# Fitting a nanobody to a CHAP domain

A phenylalanine on a surface loop was the most distinctive residue of this site, on a CHAP domain-containing protein from Clostridium botulinum. Beside that loop lay strands rich in small and branched nonpolar side chains. The binder was a nanobody of 123 residues.

Target sequence: MNKRRGLIQYRNGENEKPKVDDLLVFTDTEFGHVVIVTEVGDDYIEVIQQNMGSSSRDKFTLKYKNKKYFIGGKRSPAGWLRKANYN

Starting nanobody: QVQLQESGGGLVQAGGSLRLSCTASGRTDSILAMGWFRQAPGKEREFVATVIWSLGNTDYADSVKGRFTISRDNAKNTVYLQMNSLKPEDTAVYYCAAKDVYNLSSNREEFYWGQGTQVTVSS

In silico complex, binder last:
Amino acid sequence: MNKRRGLIQYRNGENEKPKVDDLLVFTDTEFGHVVIVTEVGDDYIEVIQQNMGSSSRDKFTLKYKNKKYFIGGKRSPAGWLRKANYN
Amino acid sequence: QVQLQESGGGLVQAGGSLRLSCTASGRTDSILAMGWFRQAPGKEREFVATVIWSLGNTDYADSVKGRFTISRDNAKNTVYLQMNSLKPEDTAVYYCAAKDVYNLSSNREEFYWGQGTQVTVSS
Repeated sequence: MNKRRGLIQYRNGENEKPKVDDLLVFTDTEFGHVVIVTEVGDDYIEVIQQNMGSSSRDKFTLKYKNKKYFIGGKRSPAGWLRKANYN
Repeated sequence: QVQLQESGGGLVQAGGSLRLSCTASGRTDSILAMGWFRQAPGKEREFVATVIWSLGNTDYADSVKGRFTISRDNAKNTVYLQMNSLKPEDTAVYYCAAKDVYNLSSNREEFYWGQGTQVTVSS
């Protein structure tokens, strides 16, 4: 069991819905790439990210199938991280 | 505010094995990934292996796939690099590196870096 203070992990394609302020983790780069969820719609996720020192917004698909949530589109994250003890 | 301490380097014959360790201390609760780079004399520092801390995903440079294995011990905040079937071309200083989850640009200058440990593979 991972004792990871401060962050709870959820895998893409499991039963936890992404929420605003979650950190989407992409593993298709060496040490990973992280974007911040800014909006959760019925079939999309909006994020803010940084590339080469510039900020940009981006949009991903959100699908709900068989009681599971999938973020996809041009890239799929491995999962997302959420701060524990939000208050 | 994160400190990385490597160990396990040394001299080994070609075909041999070494295991490197790197322990993180300080404010480690926001580490996204830990892993290894290496730098041979006269060459640029190159990626070797990484593990995404909370998700367990791993990645390797093509030159080490099948020979090196990265692993972690979450309780000790430690990553290991098991290096098997070592070749003279693996001779380098090996640097532990860690990326904070909030390093959104993925700029290597913002990684935490260890001081490096020498690995020398003799023929």

All structures, and all verdicts on whether an edit helped, hurt or left binding unchanged, were computed rather than measured. Numbering runs sequentially along each chain, with no antibody scheme, and every edit was made in the binder.

At the start, target Phe31 was surrounded by binder Ala33, Phe37, Phe47, Thr50, Ala97, Lys99 and Phe111, drawn from the framework and all three binding loops (CDRs). Next to it, target Glu30 formed a salt bridge with binder Arg108. Binder Leu32, Leu55, Val101, Tyr102 and Leu104 covered the strands.

## Around the target's Phe31 loop

The first step combined Asn57→His in CDR2 with Leu104→Phe in CDR3, and it was predicted to be advantageous. His57 lay against target Thr27, as the asparagine had. Phe104 kept the leucine's contacts with target Val34 and Ile36 and also reached Gln50. The broader ring may have covered this strand surface more fully, although neither edit was tried alone. Both were carried forward in what became the current lead.

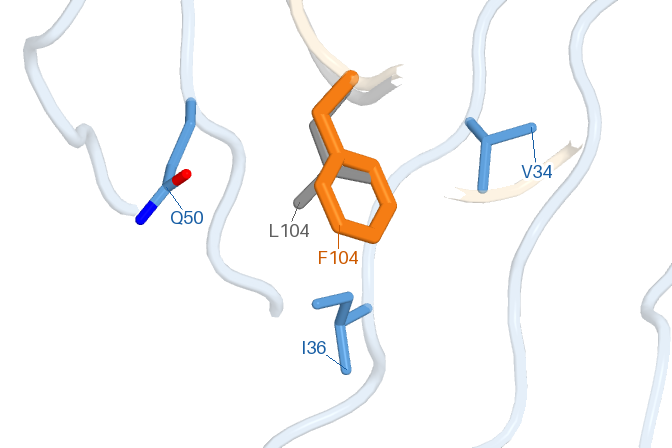
Leu104→Phe beside target Val34, Ile36 and Gln50, with the old side chain in gray, the new one in orange and target residues in blue. Here and below, any dashes link polar atoms that lie close in one sampled model; the text goes by what most predictions agree on, which may be fewer bonds.

Asp29→Phe in CDR1 with Lys99→Arg in CDR3 ranked worse than the current lead and was dropped. Binder position 29 exchanged its contact with target Arg5 for one with Gly6. Arg99 did what the lysine had done, resting on target Phe31 and hydrogen bonding to the backbone of Gly32. Removing an acid near an arginine may have cost something, as may the bulkier charged tip at 99.

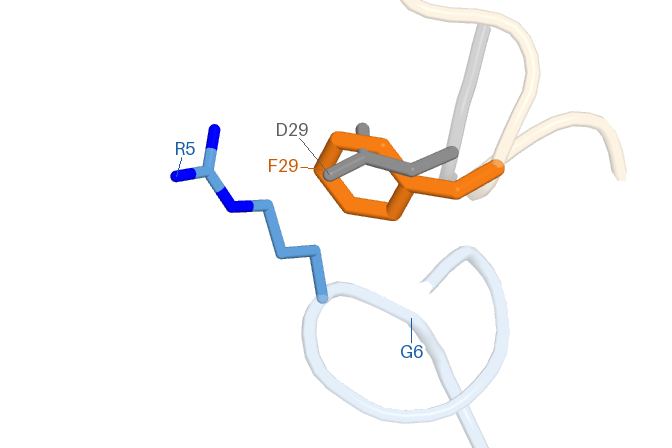
Asp29→Phe near target Arg5 and Gly6.

Next came Phe104→Tyr and Phe111→Pro, both in CDR3, giving what was expected to be a far weaker binder. Tyr104 hydrogen bonded to the backbone of target Phe31 and Gly32 and still met Val34, but it left Ile36 and Gln50. Pro111 remained against target Phe31. The whole binder shifted: its Leu55 gained a backbone hydrogen bond to target Arg11, while its Leu32 lost target Val25 and Gly32 and its Phe47 lost target Phe31. New hydrogen bonds apparently did not repay the disturbed packing, and neither edit was kept.

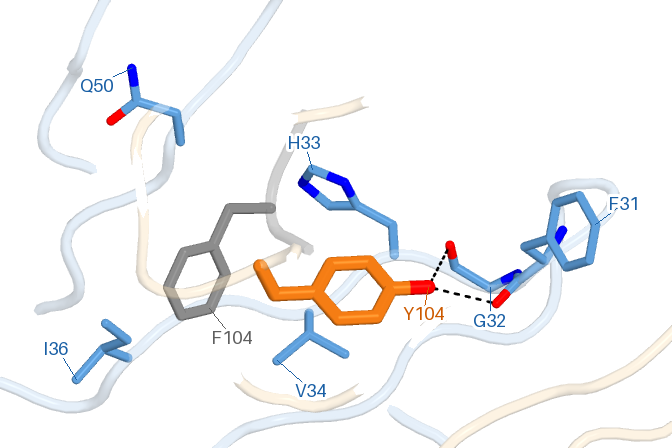
Phe104→Tyr with target Phe31, Gly32, Val34, Ile36 and Gln50.

Asp29→Glu, Ile52→Met, Ser105→Thr and Phe111→Tyr together made binding less likely, by the model. Glu29 still met target Arg5, and Tyr111 still met target Phe31. In CDR2, Met52 kept target Thr27 but traded Phe31 for Gly32, while Thr105 in CDR3 lost the serine's faint contact with target Gln50 and Asn51. A compact, branched isoleucine may fit beside the target's ring better than a flexible methionine, but any of these edits could have contributed. The current lead stood.

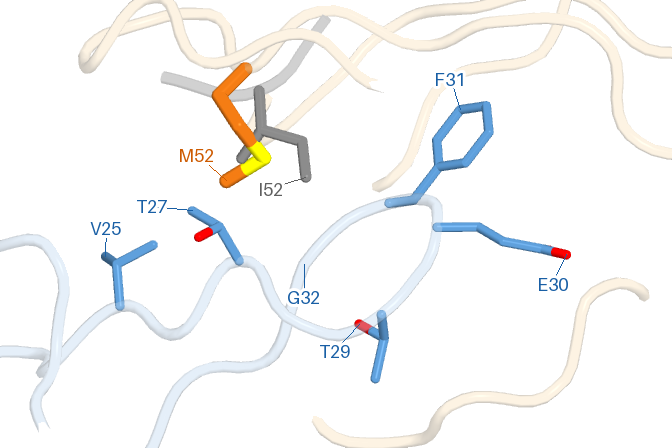
Ile52→Met alongside the target loop carrying Thr27, Phe31 and Gly32.

## The nonpolar strands at Leu23 and Val34

Pairing Leu32→Asn in CDR1 with Val101→Ile in CDR3 was predicted to be damaging, and the pair was set aside. Leu32 had covered target Val25, Gly32 and Val34, whereas the asparagine only grazed Arg4. Ile101 retained target Leu23 and Val34 and swapped Leu7 for Leu81, and binder Leu55 gained a backbone hydrogen bond to target Arg11. The likeliest cost was at 32, since a polar amide is a poor partner for valine side chains.

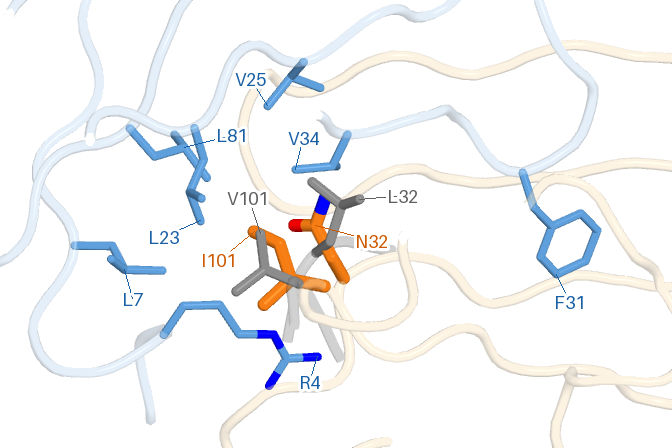
Val101→Ile and Leu32→Asn among target Arg4, Leu7, Leu23, Val25, Val34 and Leu81.

A step with His57→Ser, Lys99→Arg, Tyr102→Ser and Phe104→Ser ranked far worse. Binder positions 57 and 99 kept their partners. Ser102, however, no longer reached target Leu23, and Ser104 held only target Gln50, giving up Val34 and Ile36. Binder Val101 also lost target Val34. Shrinking both CDR3 rings to small polar groups probably left much of this nonpolar patch uncovered. None of the edits went forward.

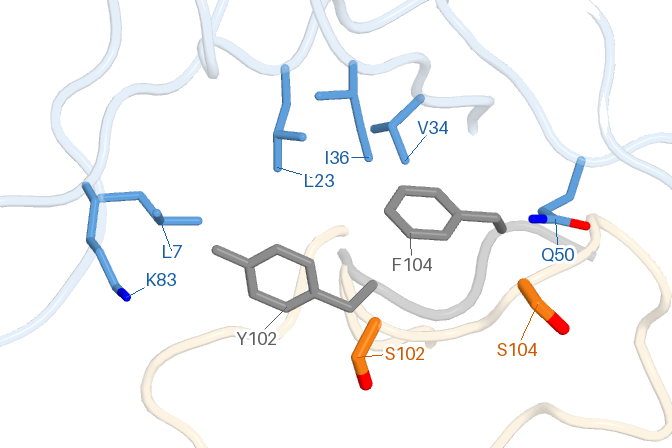
Phe104→Ser and Tyr102→Ser with target Leu23, Val34, Ile36 and Gln50.

## The Gln9 to Leu81 surface and its neighbours

With Ser54→Leu in CDR2 and Ala98→Leu in CDR3, the nanobody was expected to be a stronger binder. Ser54 had offered a backbone hydrogen bond to target Gln9. Leu54 instead spread across target Gln9, Val25, Ala78 and Gly79, while Leu98 brushed target Phe31, where the alanine had made no lasting contact. Binder Val101 moved from target Val34 to Leu81, and binder Asp29 loosened from target Arg5. The small alanine and glycine of the target plausibly left room for a larger nonpolar group, though Leu98 may also have helped. Both edits entered the current lead.

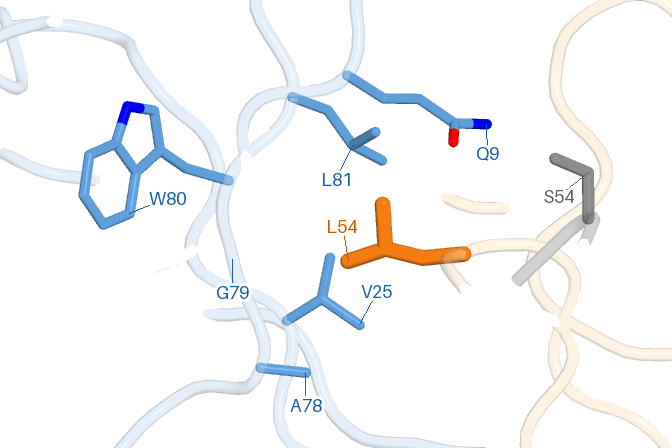
Ser54→Leu by target Gln9, Val25, Ala78 and Gly79, with the old binder laid onto the new pose.

Val101→Ile with Phe111→Asn ranked worse and was not retained. Ile101 touched target Leu7 and Leu81 just as the valine did, but Asn111 scarcely reached target Phe31. The loss of contact between the aromatic rings was the more visible explanation, although a cost from the isoleucine could not be excluded.

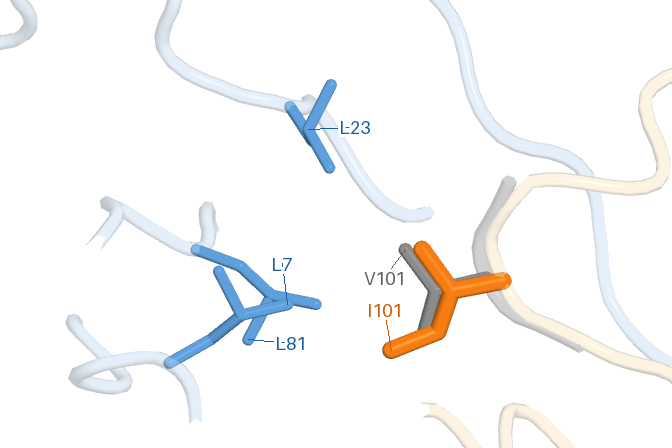
Val101→Ile next to target Leu7, Leu23 and Leu81.

The combination of Ile52→Lys, Leu54→Ile, Asp59→Ser and Phe111→Asn was predicted to be severely damaging. The model could not place this variant reliably, so its contacts offered no explanation. In the current lead, which stayed unchanged, Ile52 met target Thr27 and Phe31, Phe111 also met that ring, Leu54 covered the strands, and Asp59 grazed target Glu30. Bringing both a charge and an amide toward the target's phenylalanine may have spoiled its nonpolar enclosure.

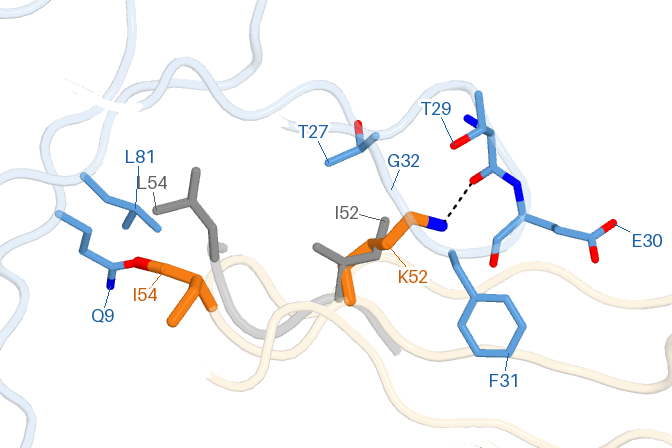
Leu54→Ile and Ile52→Lys with target Gln9, Thr27, Phe31 and Leu81.

Asp29→Glu, Thr50→Glu, Leu55→Phe and Ser106→Gly yielded a design more likely to bind, by the model. In CDR2, Leu55 had touched target Arg11, whereas Phe55 lay across Gln9, Val25, Ala78, Gly79, Trp80 and Leu81. It took over Val25, Ala78 and Gly79 from binder Leu54, so the two neighbours seemed to be alternative occupants of one patch.

Glu50 hydrogen bonded to the backbone of target Phe31, where the threonine had bonded to that of Glu30, and binder Phe37 gained contact with target Glu30. Glu29 settled against target Gly6, and Gly106 lost the serine's backbone hydrogen bond to target Asn51. A flat ring suits such a low-lying surface, but its share of the gain was not isolated. All four edits joined the current lead.

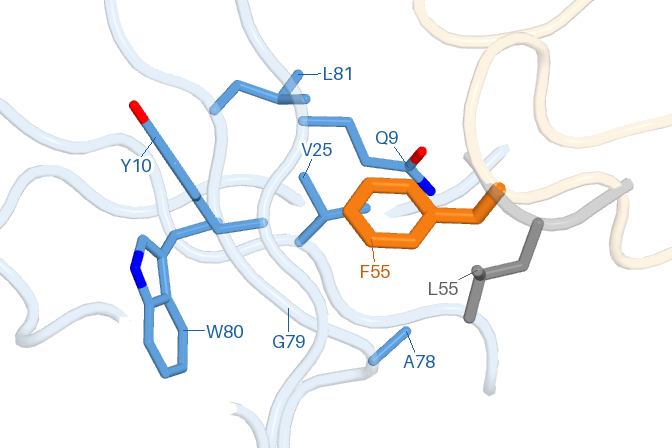
Leu55→Phe with target Gln9, Val25, Ala78, Gly79, Trp80 and Leu81.

## Where CDR1 and CDR3 meet the strands

Met34→Phe, Lys99→Val, Val101→Tyr and Tyr102→Trp together ranked far worse and were discarded. No dependable pose emerged, leaving the cause uncertain. Before the edits, Met34 had only skimmed target Phe31, Val101 had met target Leu7 and Leu23, and Tyr102 had shared Leu23. Larger rings may have crowded these places, and a short valine could hardly reproduce the lysine's reach along target Phe31 to Gly32.

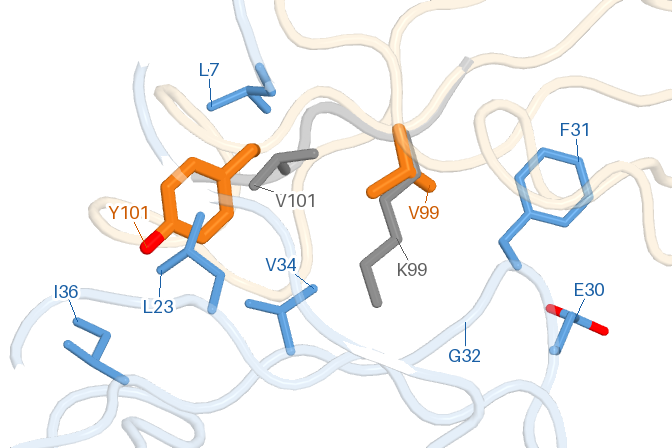
Val101→Tyr and Lys99→Val near target Leu7, Leu23, Phe31 and Gly32, with the variant laid onto the earlier design's pose.

Ser30→Tyr with Phe104→Asn was predicted to be tolerated, ranking about level with the current lead without replacing it. Tyr30 rested on target Gly6 and Leu7, where the serine had hardly reached Leu7. Asn104 made only glancing contacts around target Val34 and Gln50. Binder Leu54 gained target Leu7 and Leu81, while binder Tyr102 lost target Leu23. Gains may have offset losses, and in this setting a ring at 104 was dispensable.

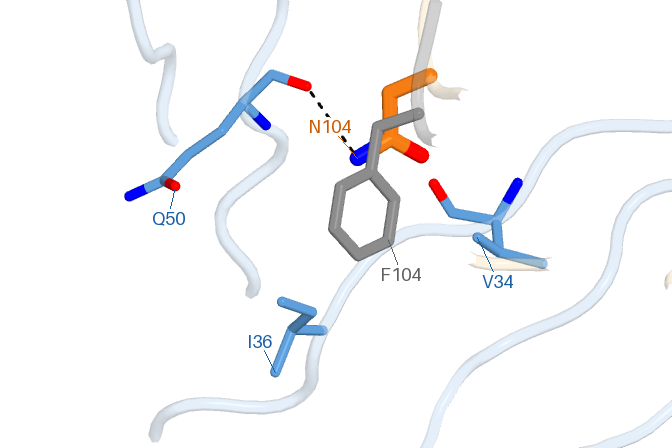
Phe104→Asn beside target Val34, Ile36 and Gln50.

After Leu32→Ser and Tyr102→Leu, a much weaker binder was expected. Neither new side chain held a steady contact, so position 32 gave up target Val25, Gly32 and Val34, and position 102 gave up target Leu23. Binder Leu54 also took back target Val25, Ala78 and Gly79 from binder Phe55. As with the earlier asparagine, a polar residue at 32 appeared unable to cover the valines, though the edit at 102 may have added to the loss. Both were left behind.

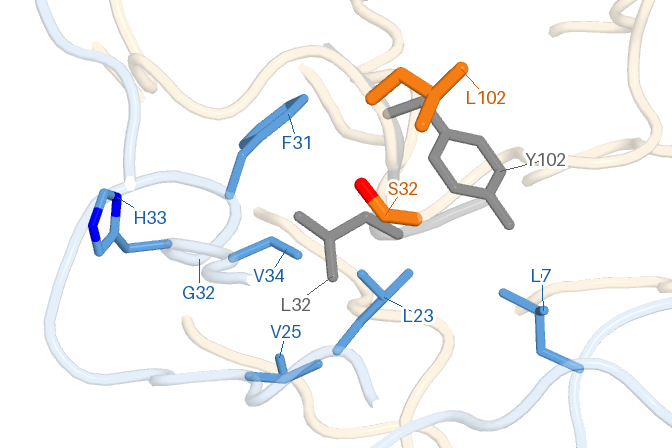
Leu32→Ser and Tyr102→Leu with target Leu23, Val25, Gly32 and Val34.

## The binder's aromatic side chains

Phe55→Tyr with Phe111→Asp made binding far less likely, by the model, and the current lead remained. The variant had no trustworthy placement from which to read contacts. An aspartate would be costly to bury against target Phe31, where the binder's ring had been, and might be repelled by target Glu30. The added hydroxyl at 55 may also have fitted poorly on the strands.

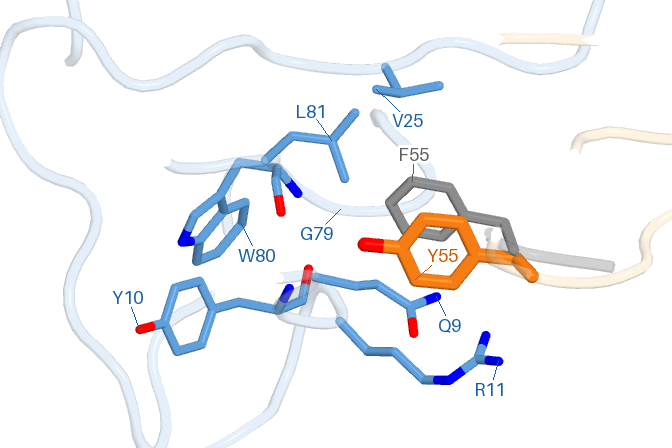
Phe55→Tyr near target Gln9, Val25, Gly79, Trp80 and Leu81, with the variant laid onto the earlier design's pose.

Glu29→Leu, Lys99→Leu, Val101→Leu and Phe104→Ser were jointly predicted to be highly damaging and were not adopted. Here too the complex could not be modelled with confidence. The original residues had touched, in order, target Gly6, the Phe31 loop, Leu7 and Leu23, and the Val34 patch. Leucine lacks the lysine's hydrogen bonding amine, which was one possible cost among several.

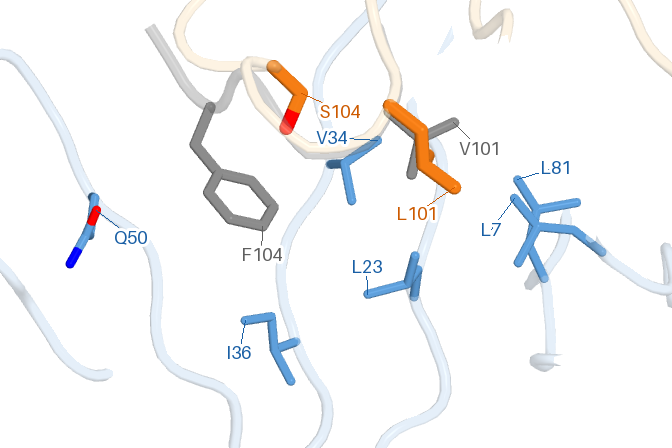
Val101→Leu and Phe104→Ser near target Leu7, Leu23, Val34 and Ile36, with the variant laid onto the earlier design's pose.

Phe55→Met with Phe104→Leu ranked worse. Met55 made only a backbone hydrogen bond to target Gln9 in place of the ring's broad coverage, and Leu104 kept target Val34 and Gln50 but lost Ile36. Both replacements were nonpolar, which suggested that shape and area mattered as well as hydrophobicity. Neither was kept.

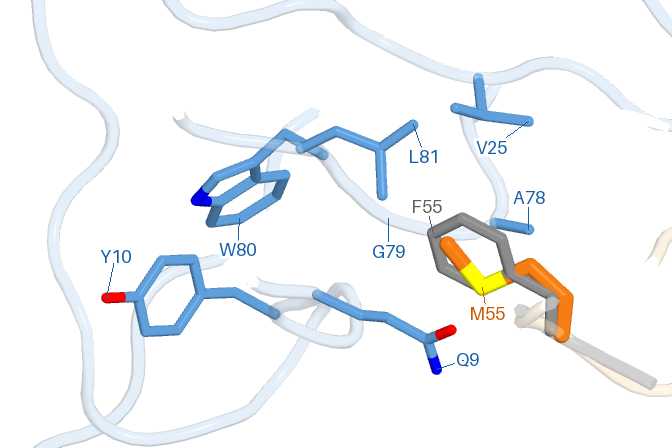
Phe55→Met with target Gln9, Val25, Ala78, Gly79, Trp80 and Leu81.

## The whole interface

The best design overall carried Asp29→Glu, Thr50→Glu, Ser54→Leu, Leu55→Phe, Asn57→His, Ala98→Leu, Leu104→Phe and Ser106→Gly. It ranked far better than the start, and its interface was predicted with confidence.

Final nanobody: QVQLQESGGGLVQAGGSLRLSCTASGRTESILAMGWFRQAPGKEREFVAEVIWLFGHTDYADSVKGRFTISRDNAKNTVYLQMNSLKPEDTAVYYCALKDVYNFSGNREEFYWGQGTQVTVSS

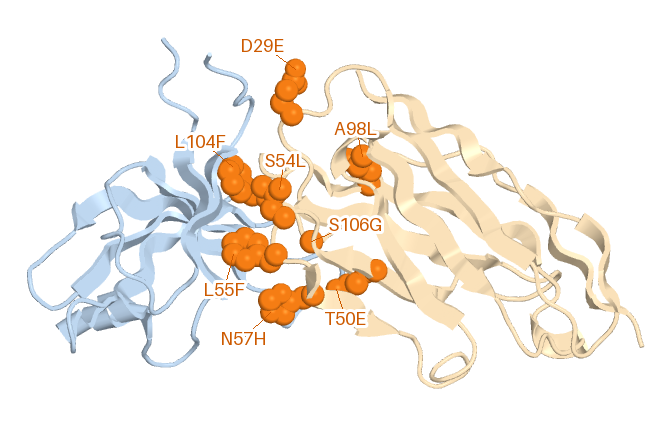
The whole final complex, with the target in pale blue, the binder in pale orange and side chains that differ from the start as orange spheres.

The predictions favored a largely nonpolar enclosure for target Phe31, including binder Phe37, Phe47, Ile52 and Phe111. Around it, binder Glu50 and Lys99 hydrogen bonded to the target loop's backbone, and binder Arg108 paired with target Glu30. On the strands, they favored leucine at binder position 32, valine at 101, tyrosine at 102, and leucine at 54 beside a phenylalanine at 55. Phenylalanine suited 104, although asparagine was tolerated there alongside a tyrosine at 30.

Because edits always came in groups, these preferences remained inferences. With that limit, the predictions argued against small polar residues at binder position 32, against replacing Phe111 or Lys99, against enlarging Val101, and against removing the rings at 55 and 102.